The target is a CSD domain-containing protein from unclassified Acidobacteriota.

Target sequence: MTGIVKKIDAQGFGIIDGADGSKVPFIRSDVMNRHILEPGQKVIFSVRRVKDQAFAENVVVMREQHNW

Starting antibody Fv, numbered sequentially along each chain: VH: EVQLVESGAEVKKPGASVKVSCKASGYIDTDAVVHWVRQAPGQRLEWMGWIIDFSGATKYSQKFQDRVTITRDTSASTAYMELSSLRSEDTAIYYCARNDFGPYSPSGGGGGDFKLYWGQGTLVTVSS VL: QSALTQPASVSGSPGQSITISCTGTSSDIGGNNFVSWFQQHPGKAPKLMLYDVSKRPSGVSSRFSGSKSGNTASLTISGLQAEDEADYYCSSMDSSGNFVFGGGTKLTVL

Modelled complex:
Amino acid sequence: MTGIVKKIDAQGFGIIDGADGSKVPFIRSDVMNRHILEPGQKVIFSVRRVKDQAFAENVVVMREQHNW
Amino acid sequence: EVQLVESGAEVKKPGASVKVSCKASGYIDTDAVVHWVRQAPGQRLEWMGWIIDFSGATKYSQKFQDRVTITRDTSASTAYMELSSLRSEDTAIYYCARNDFGPYSPSGGGGGDFKLYWGQGTLVTVSS
Amino acid sequence: QSALTQPASVSGSPGQSITISCTGTSSDIGGNNFVSWFQQHPGKAPKLMLYDVSKRPSGVSSRFSGSKSGNTASLTISGLQAEDEADYYCSSMDSSGNFVFGGGTKLTVL
């Protein structure tokens, strides 16, 4: 699933605006390869549901591909 | 600026439950997390769990996961912590702590400070 | 108890500098920069002194500074004052999303 990082904090919490219009919380410990996220970055992530509460996990920054 | 006011002190018997409230006032955004932290007399701070306001998503400390429930009422700007099967060692001051997300950027490109607000603490005494 | 390791006590004289250590693991201190420091005077709620290892909230004196190396974070207080006498706690978030506090350090100003 794709989305855009909306907000983060200094304690390791964040919010992704999902491409489907969802608002998905994450913890920055769920971000792959210790990547430092910034608001506005495009990401790929999985949604984990616990008791109908959604979390983003396996968060990876999307890289734009250049054809030249 | 945000202020947190917790419910008043409580005296409970062993085996009972207690529910502490934490009401936020000021400019409130549901893009926030509320932690619950306790401190027994003369002891260290112990983290109990957190709740994300807009989603209701929670994480509980392994020590408390069987006895603690953290909830919130977004329309009342209030978080709750309920601890069941109380024991004498649960005698402590119970704090809520709230941080609002953003505007924060690790690279320093965003504006504003990180802010963490603490409630005044609620003394819960468990005695027979 | 699963906690970040801090010295039980530290002392210094007015005007001196002291450092309080906070040692964790690669799963918390070593794995991220989500390190905060709290000051707590007796009978009071904790107060945030540092976040993100070394950043000061508005209103916190520049006498308070922080750093991290490997699995150990440090709080340094320069120009010690009597009002700095308090308990100090470090905190972080581990790789599972658990919040972790240190055991606390009592600072005495002699």
């Amino acid at each position: 699933m794709t989305g855009i990082v909306k907000k983060i904090d200094a304690q390791g919490f964040g919010i992704i605006d999902g491409a489907d219009g969802s608002k998905v919380p994450f913890i920055r410990s769920d971000v792959m390869n210790r990547h430092i996220l910034e608001p506005g970055q495009k990401v790929i992530f999985s949604v984990r549901r616990v008791k109908d509460q959604a979390f983003a996990e396996n968060v990876v920054v999307m890289r734009e591909q250049h054809n030249w | 600026e945000v202020q947190l006011v917790e419910s008043g002190a409580e005296v409970k018997k062993p085996g009972a439950s207690v529910k502490v409230s934490c009401k936020a006032s000021g400019y409130i955004d549901t893009d926030a997390v509320v932690h619950w932290v306790r401190q027994a007399p003369g002891q260290r701070l112990e983290w109990m769990g957190w709740i994300i306001d807009f989603s209701g998503a929670t994480k509980y400390s392994q020590k408390f996961q069987d006895r603690v429930t953290i909830t919130r009422d977004t329309s009342a700007s209030t978080a709750y912590m309920e601890l069941s099967s109380l024991r004498s060692e649960d005698t402590a001051i119970y704090y809520c702590a709230r941080n609002d997300f953003g505007p924060y950027s690790p690279s320093g490109g965003g504006g504003g400070d990180f802010k963490l607000y603490w409630g005044q603490g609620t003394l819960v005494t468990v005695s027979s | 108890q699963s906690a970040l390791t801090q010295p039980a006590s530290v002392s210094g004289s007015p005007g001196q500098s002291i450092t309080i250590s906070c040692t964790g693991t690669s799963s918390d201190i070593g794995g991220n920069n989500f390190v905060s420091w709290f000051q707590q005077h007796p009978g009071k709620a904790p107060k945030l002194m540092l976040y993100d290892v070394s950043k000061r909230p508005s209103g916190v004196s520049s006498r308070f500074s922080g750093s991290k190396s490997g699995n150990t974070a440090s709080l340094t207080i320069s120009g010690l004052q009597a009002e700095d006498e308090a308990d100090y706690y470090c905190s972080s978030m581990d790789s599972s999303g658990n919040f972790v506090f240190g055991g606390g350090t009592k600072l005495t100003v002699l």

All structures and binding outcomes here were computed, not measured.

The first candidate, heavy-chain Ser55Ala + Phe101Ile + light-chain Asn32Tyr, came out ahead in the prediction and became the current lead. In CDR-H3, Ile101 kept the target's Lys7, Phe13 and Ile15, trading Asp9 for Ile8 and Gly14, so a branched aliphatic side chain may suit this largely nonpolar patch. Light-chain Tyr32 reached the target's Arg34, where Asn had no steady partner, while heavy-chain Ala55 touched target Pro25 as Ser had. No mutation could be credited individually.

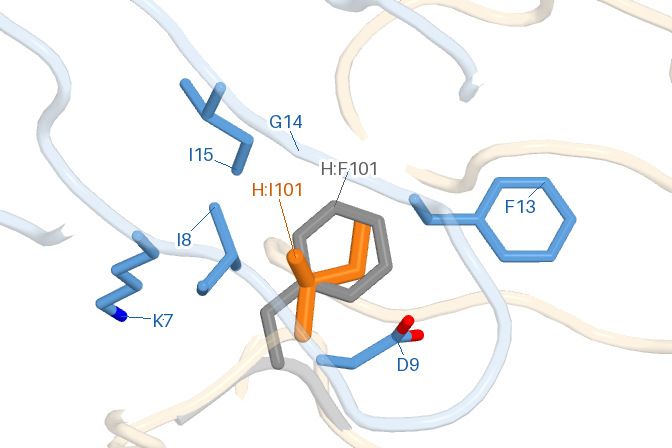
Heavy-chain Phe101Ile with target Lys7, Phe13 and Ile15; the old side chain is gray, the new one orange and the target blue. Only one of the repeated predictions is pictured each time, with dashes for its possible hydrogen bonds; the discussion ignores those that don't recur across predictions.

Heavy-chain Ala57Ile + Ile101Leu + Ser105Asn left predicted binding about the same and was not kept. Ile57 in CDR-H2 added the target's Val50 to its neighbours Gln53 and Phe55. Leu101 exchanged target Ile8 for Asp9, and Asn105 only grazed target Glu38 and Pro39, losing serine's hydrogen bond to Glu38.

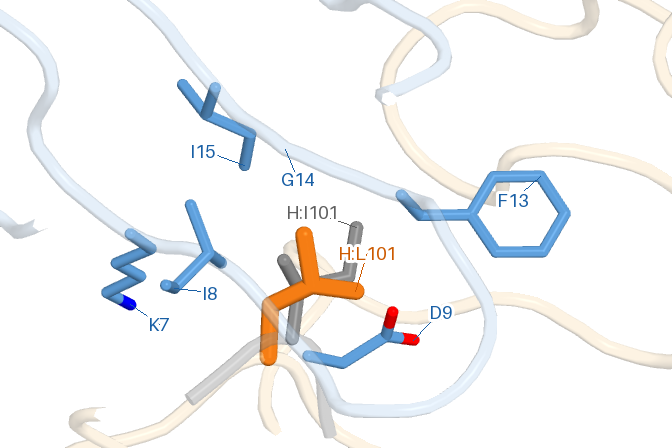
Heavy-chain Ile101Leu beside target Ile8, Asp9 and Phe13.

Heavy-chain Ala57Ile + Ile101Leu also tied with the current lead in silico. Both side chains found the same partners as before. The similar result with Ser105 retained suggested that its hydrogen bond mattered little.

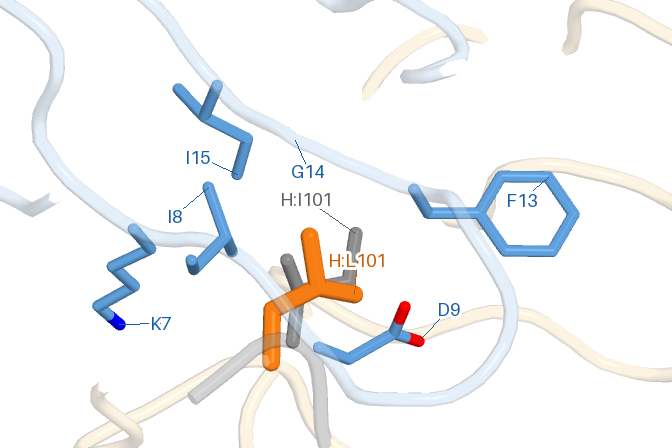
Heavy-chain Ile101Leu among target Lys7, Gly14 and Ile15.

With heavy-chain Ile101Leu alone, predicted binding was weaker. Leu again swapped target Ile8 for Asp9, and although it gained a backbone hydrogen bond to target Lys7, neighbouring heavy-chain Gly102 lost its backbone pairing with Ile8. The two isomers are similarly hydrophobic, so branching close to the backbone probably gave Ile the better fit.

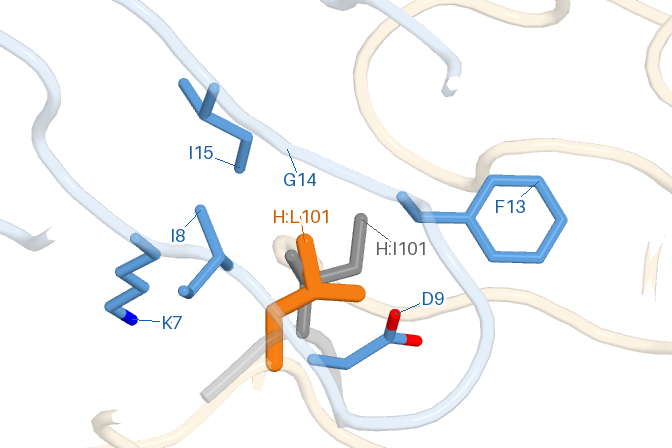
Heavy-chain Ile101Leu with target Lys7, Ile8 and Asp9.

Heavy-chain Ala57Ile by itself outperformed the current lead in silico and replaced it. The larger side chain reached target Val50 as well as Gln53 and Phe55, plausibly covering nonpolar surface that Ala could not. Light-chain Ser26 and Asp94 gained backbone hydrogen bonds to target Arg34 and Ser29, while a few heavy-chain contacts lapsed. In the earlier ties, Leu101 had apparently cancelled this benefit.

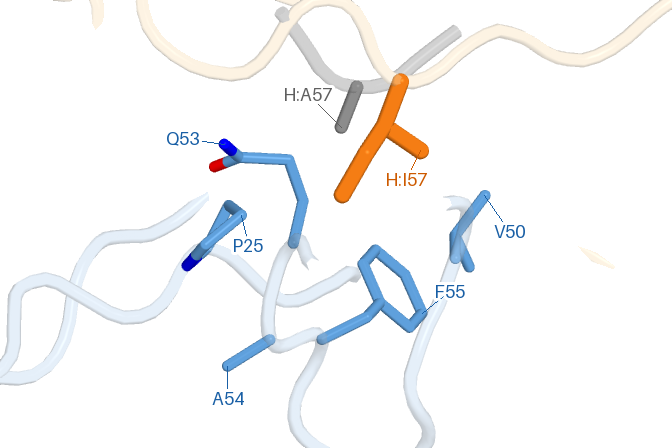
Heavy-chain Ala57Ile near target Val50, Gln53 and Phe55.

Heavy-chain Phe54Tyr + light-chain Phe34Val made no real difference to the prediction, so the current lead stayed. Tyr54 preserved the ring's contacts with target Ile15, Lys23 and Pro25 and added a hydrogen bond to the Lys23 backbone. The smaller Val34 in CDR-L1 held target Gln11 and Arg28 but let go of Gly12 and Ser29. Either both changes were neutral or they offset each other.

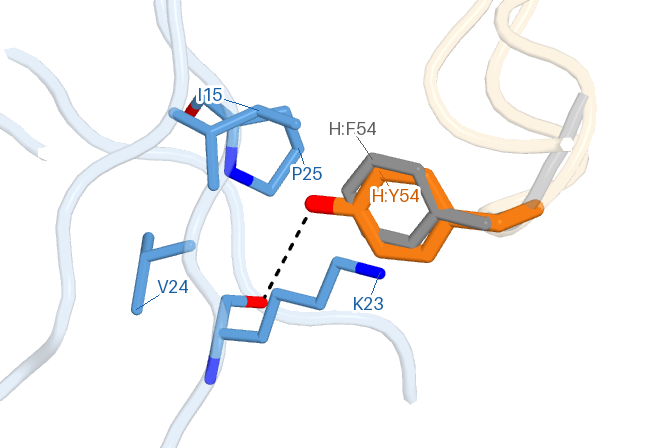
Heavy-chain Phe54Tyr with target Ile15, Lys23 and Pro25.

Heavy-chain Ile52Val + Tyr104Leu + Leu116Thr came out behind in the prediction. Val52, one carbon shorter, kept target Phe13 but lost Pro25. Leu104 retained only Ile8 of the target's Ile8, Asp9 and Ala10, and nearby heavy-chain Pro106 slipped off target Ile8 and Ile36. Heavy-chain position 116 merely brushed target Gln11 either way, making the two reduced contact surfaces the likelier causes.

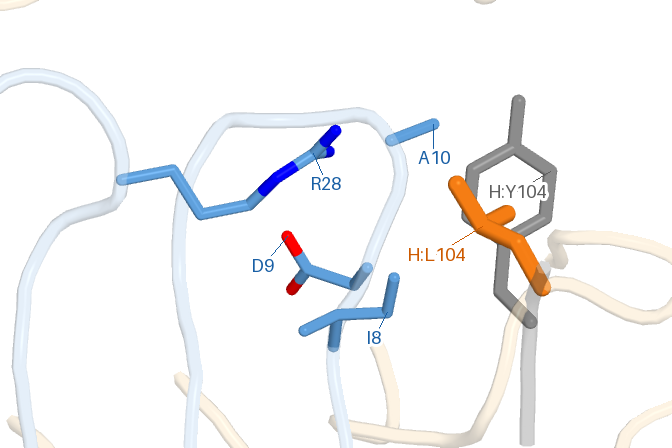
Heavy-chain Tyr104Leu beside target Ile8, Asp9 and Ala10.

Heavy-chain Phe54Asp underperformed in silico. Asp formed a salt bridge with target Lys23 but gave up the ring's packing against Ile15, Lys23 and Pro25. An exposed charge pair often gains little once desolvation is paid for, and here it apparently could not replace the nonpolar contact.

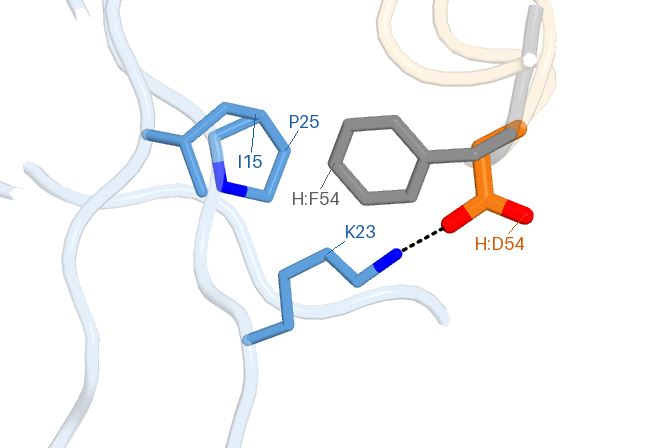
Heavy-chain Phe54Asp with target Ile15, Lys23 and Pro25.

Light-chain Tyr32Phe finished level with the current lead in the prediction and was not adopted. Removing the hydroxyl cost a hydrogen bond to the backbone of target Ser29 and the contact with Arg34, though the ring still rested against Ser29. Those lost interactions seemed dispensable.

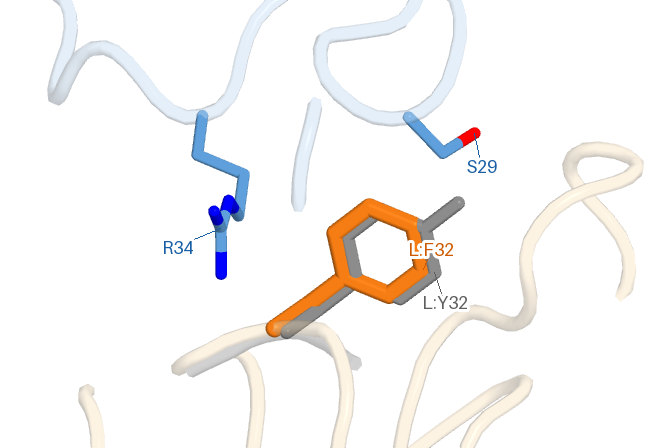
Light-chain Tyr32Phe near target Ser29 and Arg34.

Predicted binding was weaker for heavy-chain Trp50Phe + Tyr104Phe. Trp50 had spanned target Phe13 and Ile27, whereas the smaller ring reached only Phe13, and light-chain Met93 also lost touch with Phe13. Phe104 kept all of tyrosine's target partners. The contacts pointed toward the missing indole, though a role for the hydroxyl could not be excluded.

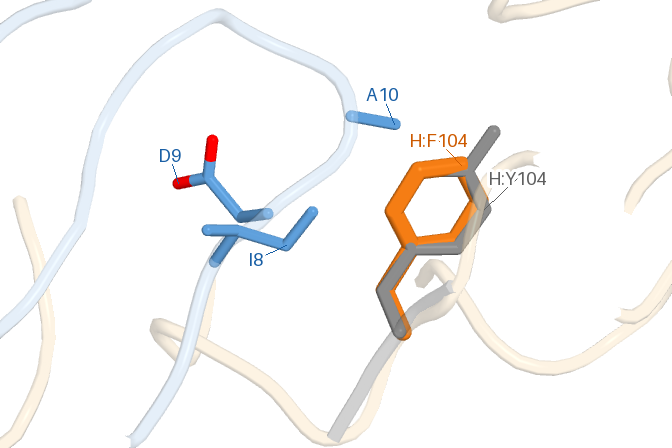
Heavy-chain Tyr104Phe with target Ile8, Asp9 and Ala10.

Heavy-chain Phe54Met + Phe114Leu + light-chain Ser26Val fell behind in the prediction. Met54 stayed against target Ile15 and Lys23 but missed Pro25, and Leu114 kept target Gln11 without Ala10. Val26 lost serine's backbone hydrogen bond to target Arg34. Flat rings may cover these surfaces better than aliphatic chains, but the three effects were not separated.

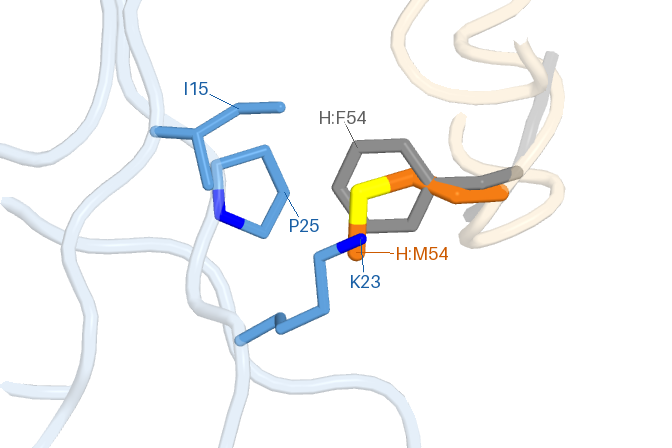
Heavy-chain Phe54Met beside target Ile15, Lys23 and Pro25.

Heavy-chain Asn99Gln + Tyr104His also underperformed the current lead in silico. Gln99 preserved the hydrogen bond to target Asp9 and added contact with Gln11 and Phe13. The smaller, more polar His104 had no steady partner, however, and elsewhere CDR-H3 lost a contact with target Ile8 and a backbone hydrogen bond to Glu38. A loosened loop was one plausible explanation.

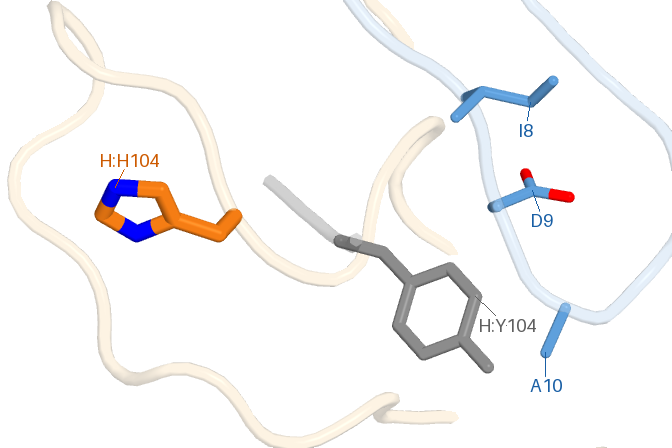
Heavy-chain Tyr104His near target Ile8, Asp9 and Ala10.

For heavy-chain Pro103Val + Tyr104Thr + light-chain Ser36Arg, predicted binding was far weaker. Neither Val103 nor Thr104 held the target steadily, and heavy-chain Ile101 and Pro106 both left target Ile8. Arg36 hydrogen-bonded to target Gln11, which Ser had hardly reached. Losing proline's rigidity along with the aromatic ring may have unseated CDR-H3, although the bulky Arg could also have contributed.

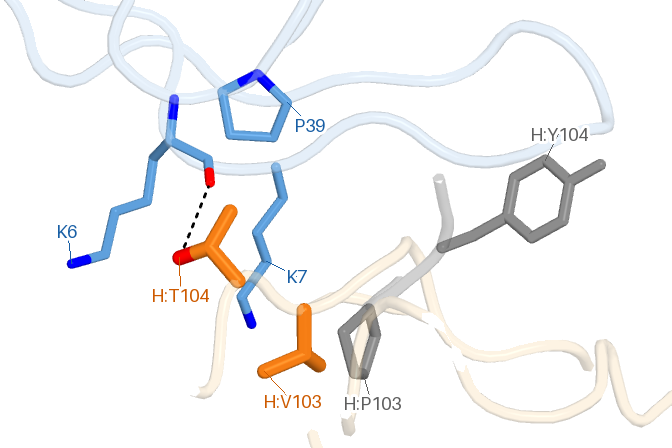
Heavy-chain Pro103Val + Tyr104Thr, with the old binder laid onto the new pose, near target Lys6, Lys7 and Pro39.

Heavy-chain Ser105Tyr + light-chain Phe34Leu gave stronger predicted binding and became the current lead. Tyr105 traded the hydrogen bond to target Glu38 for contact with Pro39, a favorable type of partner for an aromatic ring, and heavy-chain Tyr104 gained a backbone pairing with target Ile8. Leu34 lost target Ser29 but kept Gln11, Arg28 and, unlike Val, Gly12. Either mutation, or both, could have produced the gain.

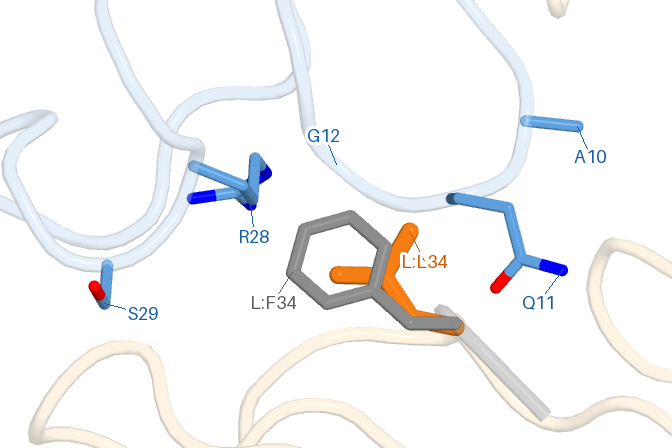
Light-chain Phe34Leu with target Gln11, Gly12, Arg28 and Ser29.

Heavy-chain Pro106Gln was roughly even with the current lead in silico and was not carried forward. Proline had nestled against target Ile8, Ile36 and Glu38. Gln kept Ile36 and made hydrogen bonds to the Leu37 backbone and Glu38, but its own Ile8 contact disappeared, as did heavy-chain Tyr104's backbone pairing. Polar gains appeared to balance the losses.

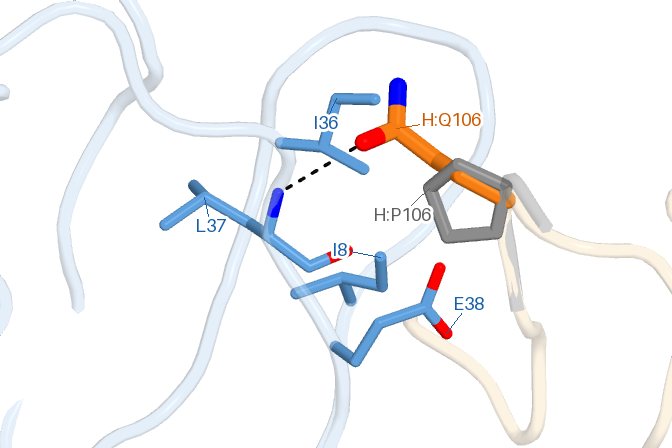
Heavy-chain Pro106Gln among target Ile8, Ile36, Leu37 and Glu38.

The best design overall carried heavy-chain Ser55Ala + Ala57Ile + Phe101Ile + Ser105Tyr and light-chain Asn32Tyr + Phe34Leu. It came out far ahead of the start in the prediction, with a confidently modelled interface.

Final sequence: VH: EVQLVESGAEVKKPGASVKVSCKASGYIDTDAVVHWVRQAPGQRLEWMGWIIDFAGITKYSQKFQDRVTITRDTSASTAYMELSSLRSEDTAIYYCARNDIGPYYPSGGGGGDFKLYWGQGTLVTVSS VL: QSALTQPASVSGSPGQSITISCTGTSSDIGGYNLVSWFQQHPGKAPKLMLYDVSKRPSGVSSRFSGSKSGNTASLTISGLQAEDEADYYCSSMDSSGNFVFGGGTKLTVL

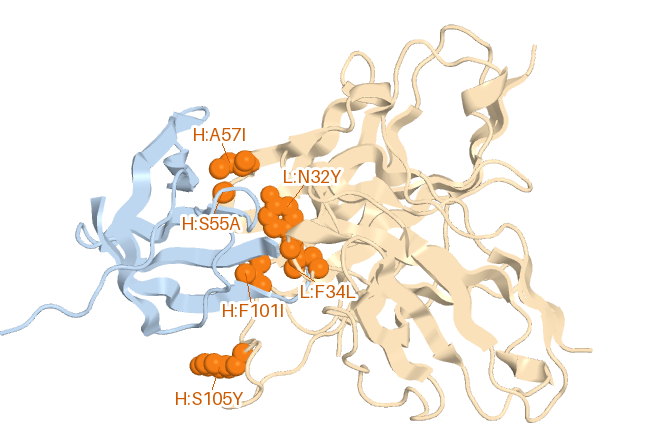
The final complex, with the target pale blue, the binder pale orange and the mutated side chains as orange spheres.

The predictions favored close nonpolar coverage of the target's strands around Phe13, Ile15, Pro25 and Ile27. Single mutations supported Ile over Leu at heavy-chain 101, Ile over Ala at 57, and Phe over Asp at 54. Combined mutations suggested, less firmly, keeping heavy-chain Trp50, Ile52, Pro103, Tyr104 and Phe114, and pairing heavy-chain Tyr105 with light-chain Leu34. Either Tyr or Phe served at light-chain 32, and Pro or Gln at heavy-chain 106.

The modelled interface also retained salt bridges from heavy-chain Asp29 and Asp31 to the target's Lys7 and Lys23, though these were never varied, and backbone pairing between CDR-H3 and target Ile8. The changes to avoid, by these predictions, were shrinking the central hydrophobic side chains, exchanging their packing for a charge pair, and pulling CDR-H3 away from the target's Ile8 to Ala10 stretch.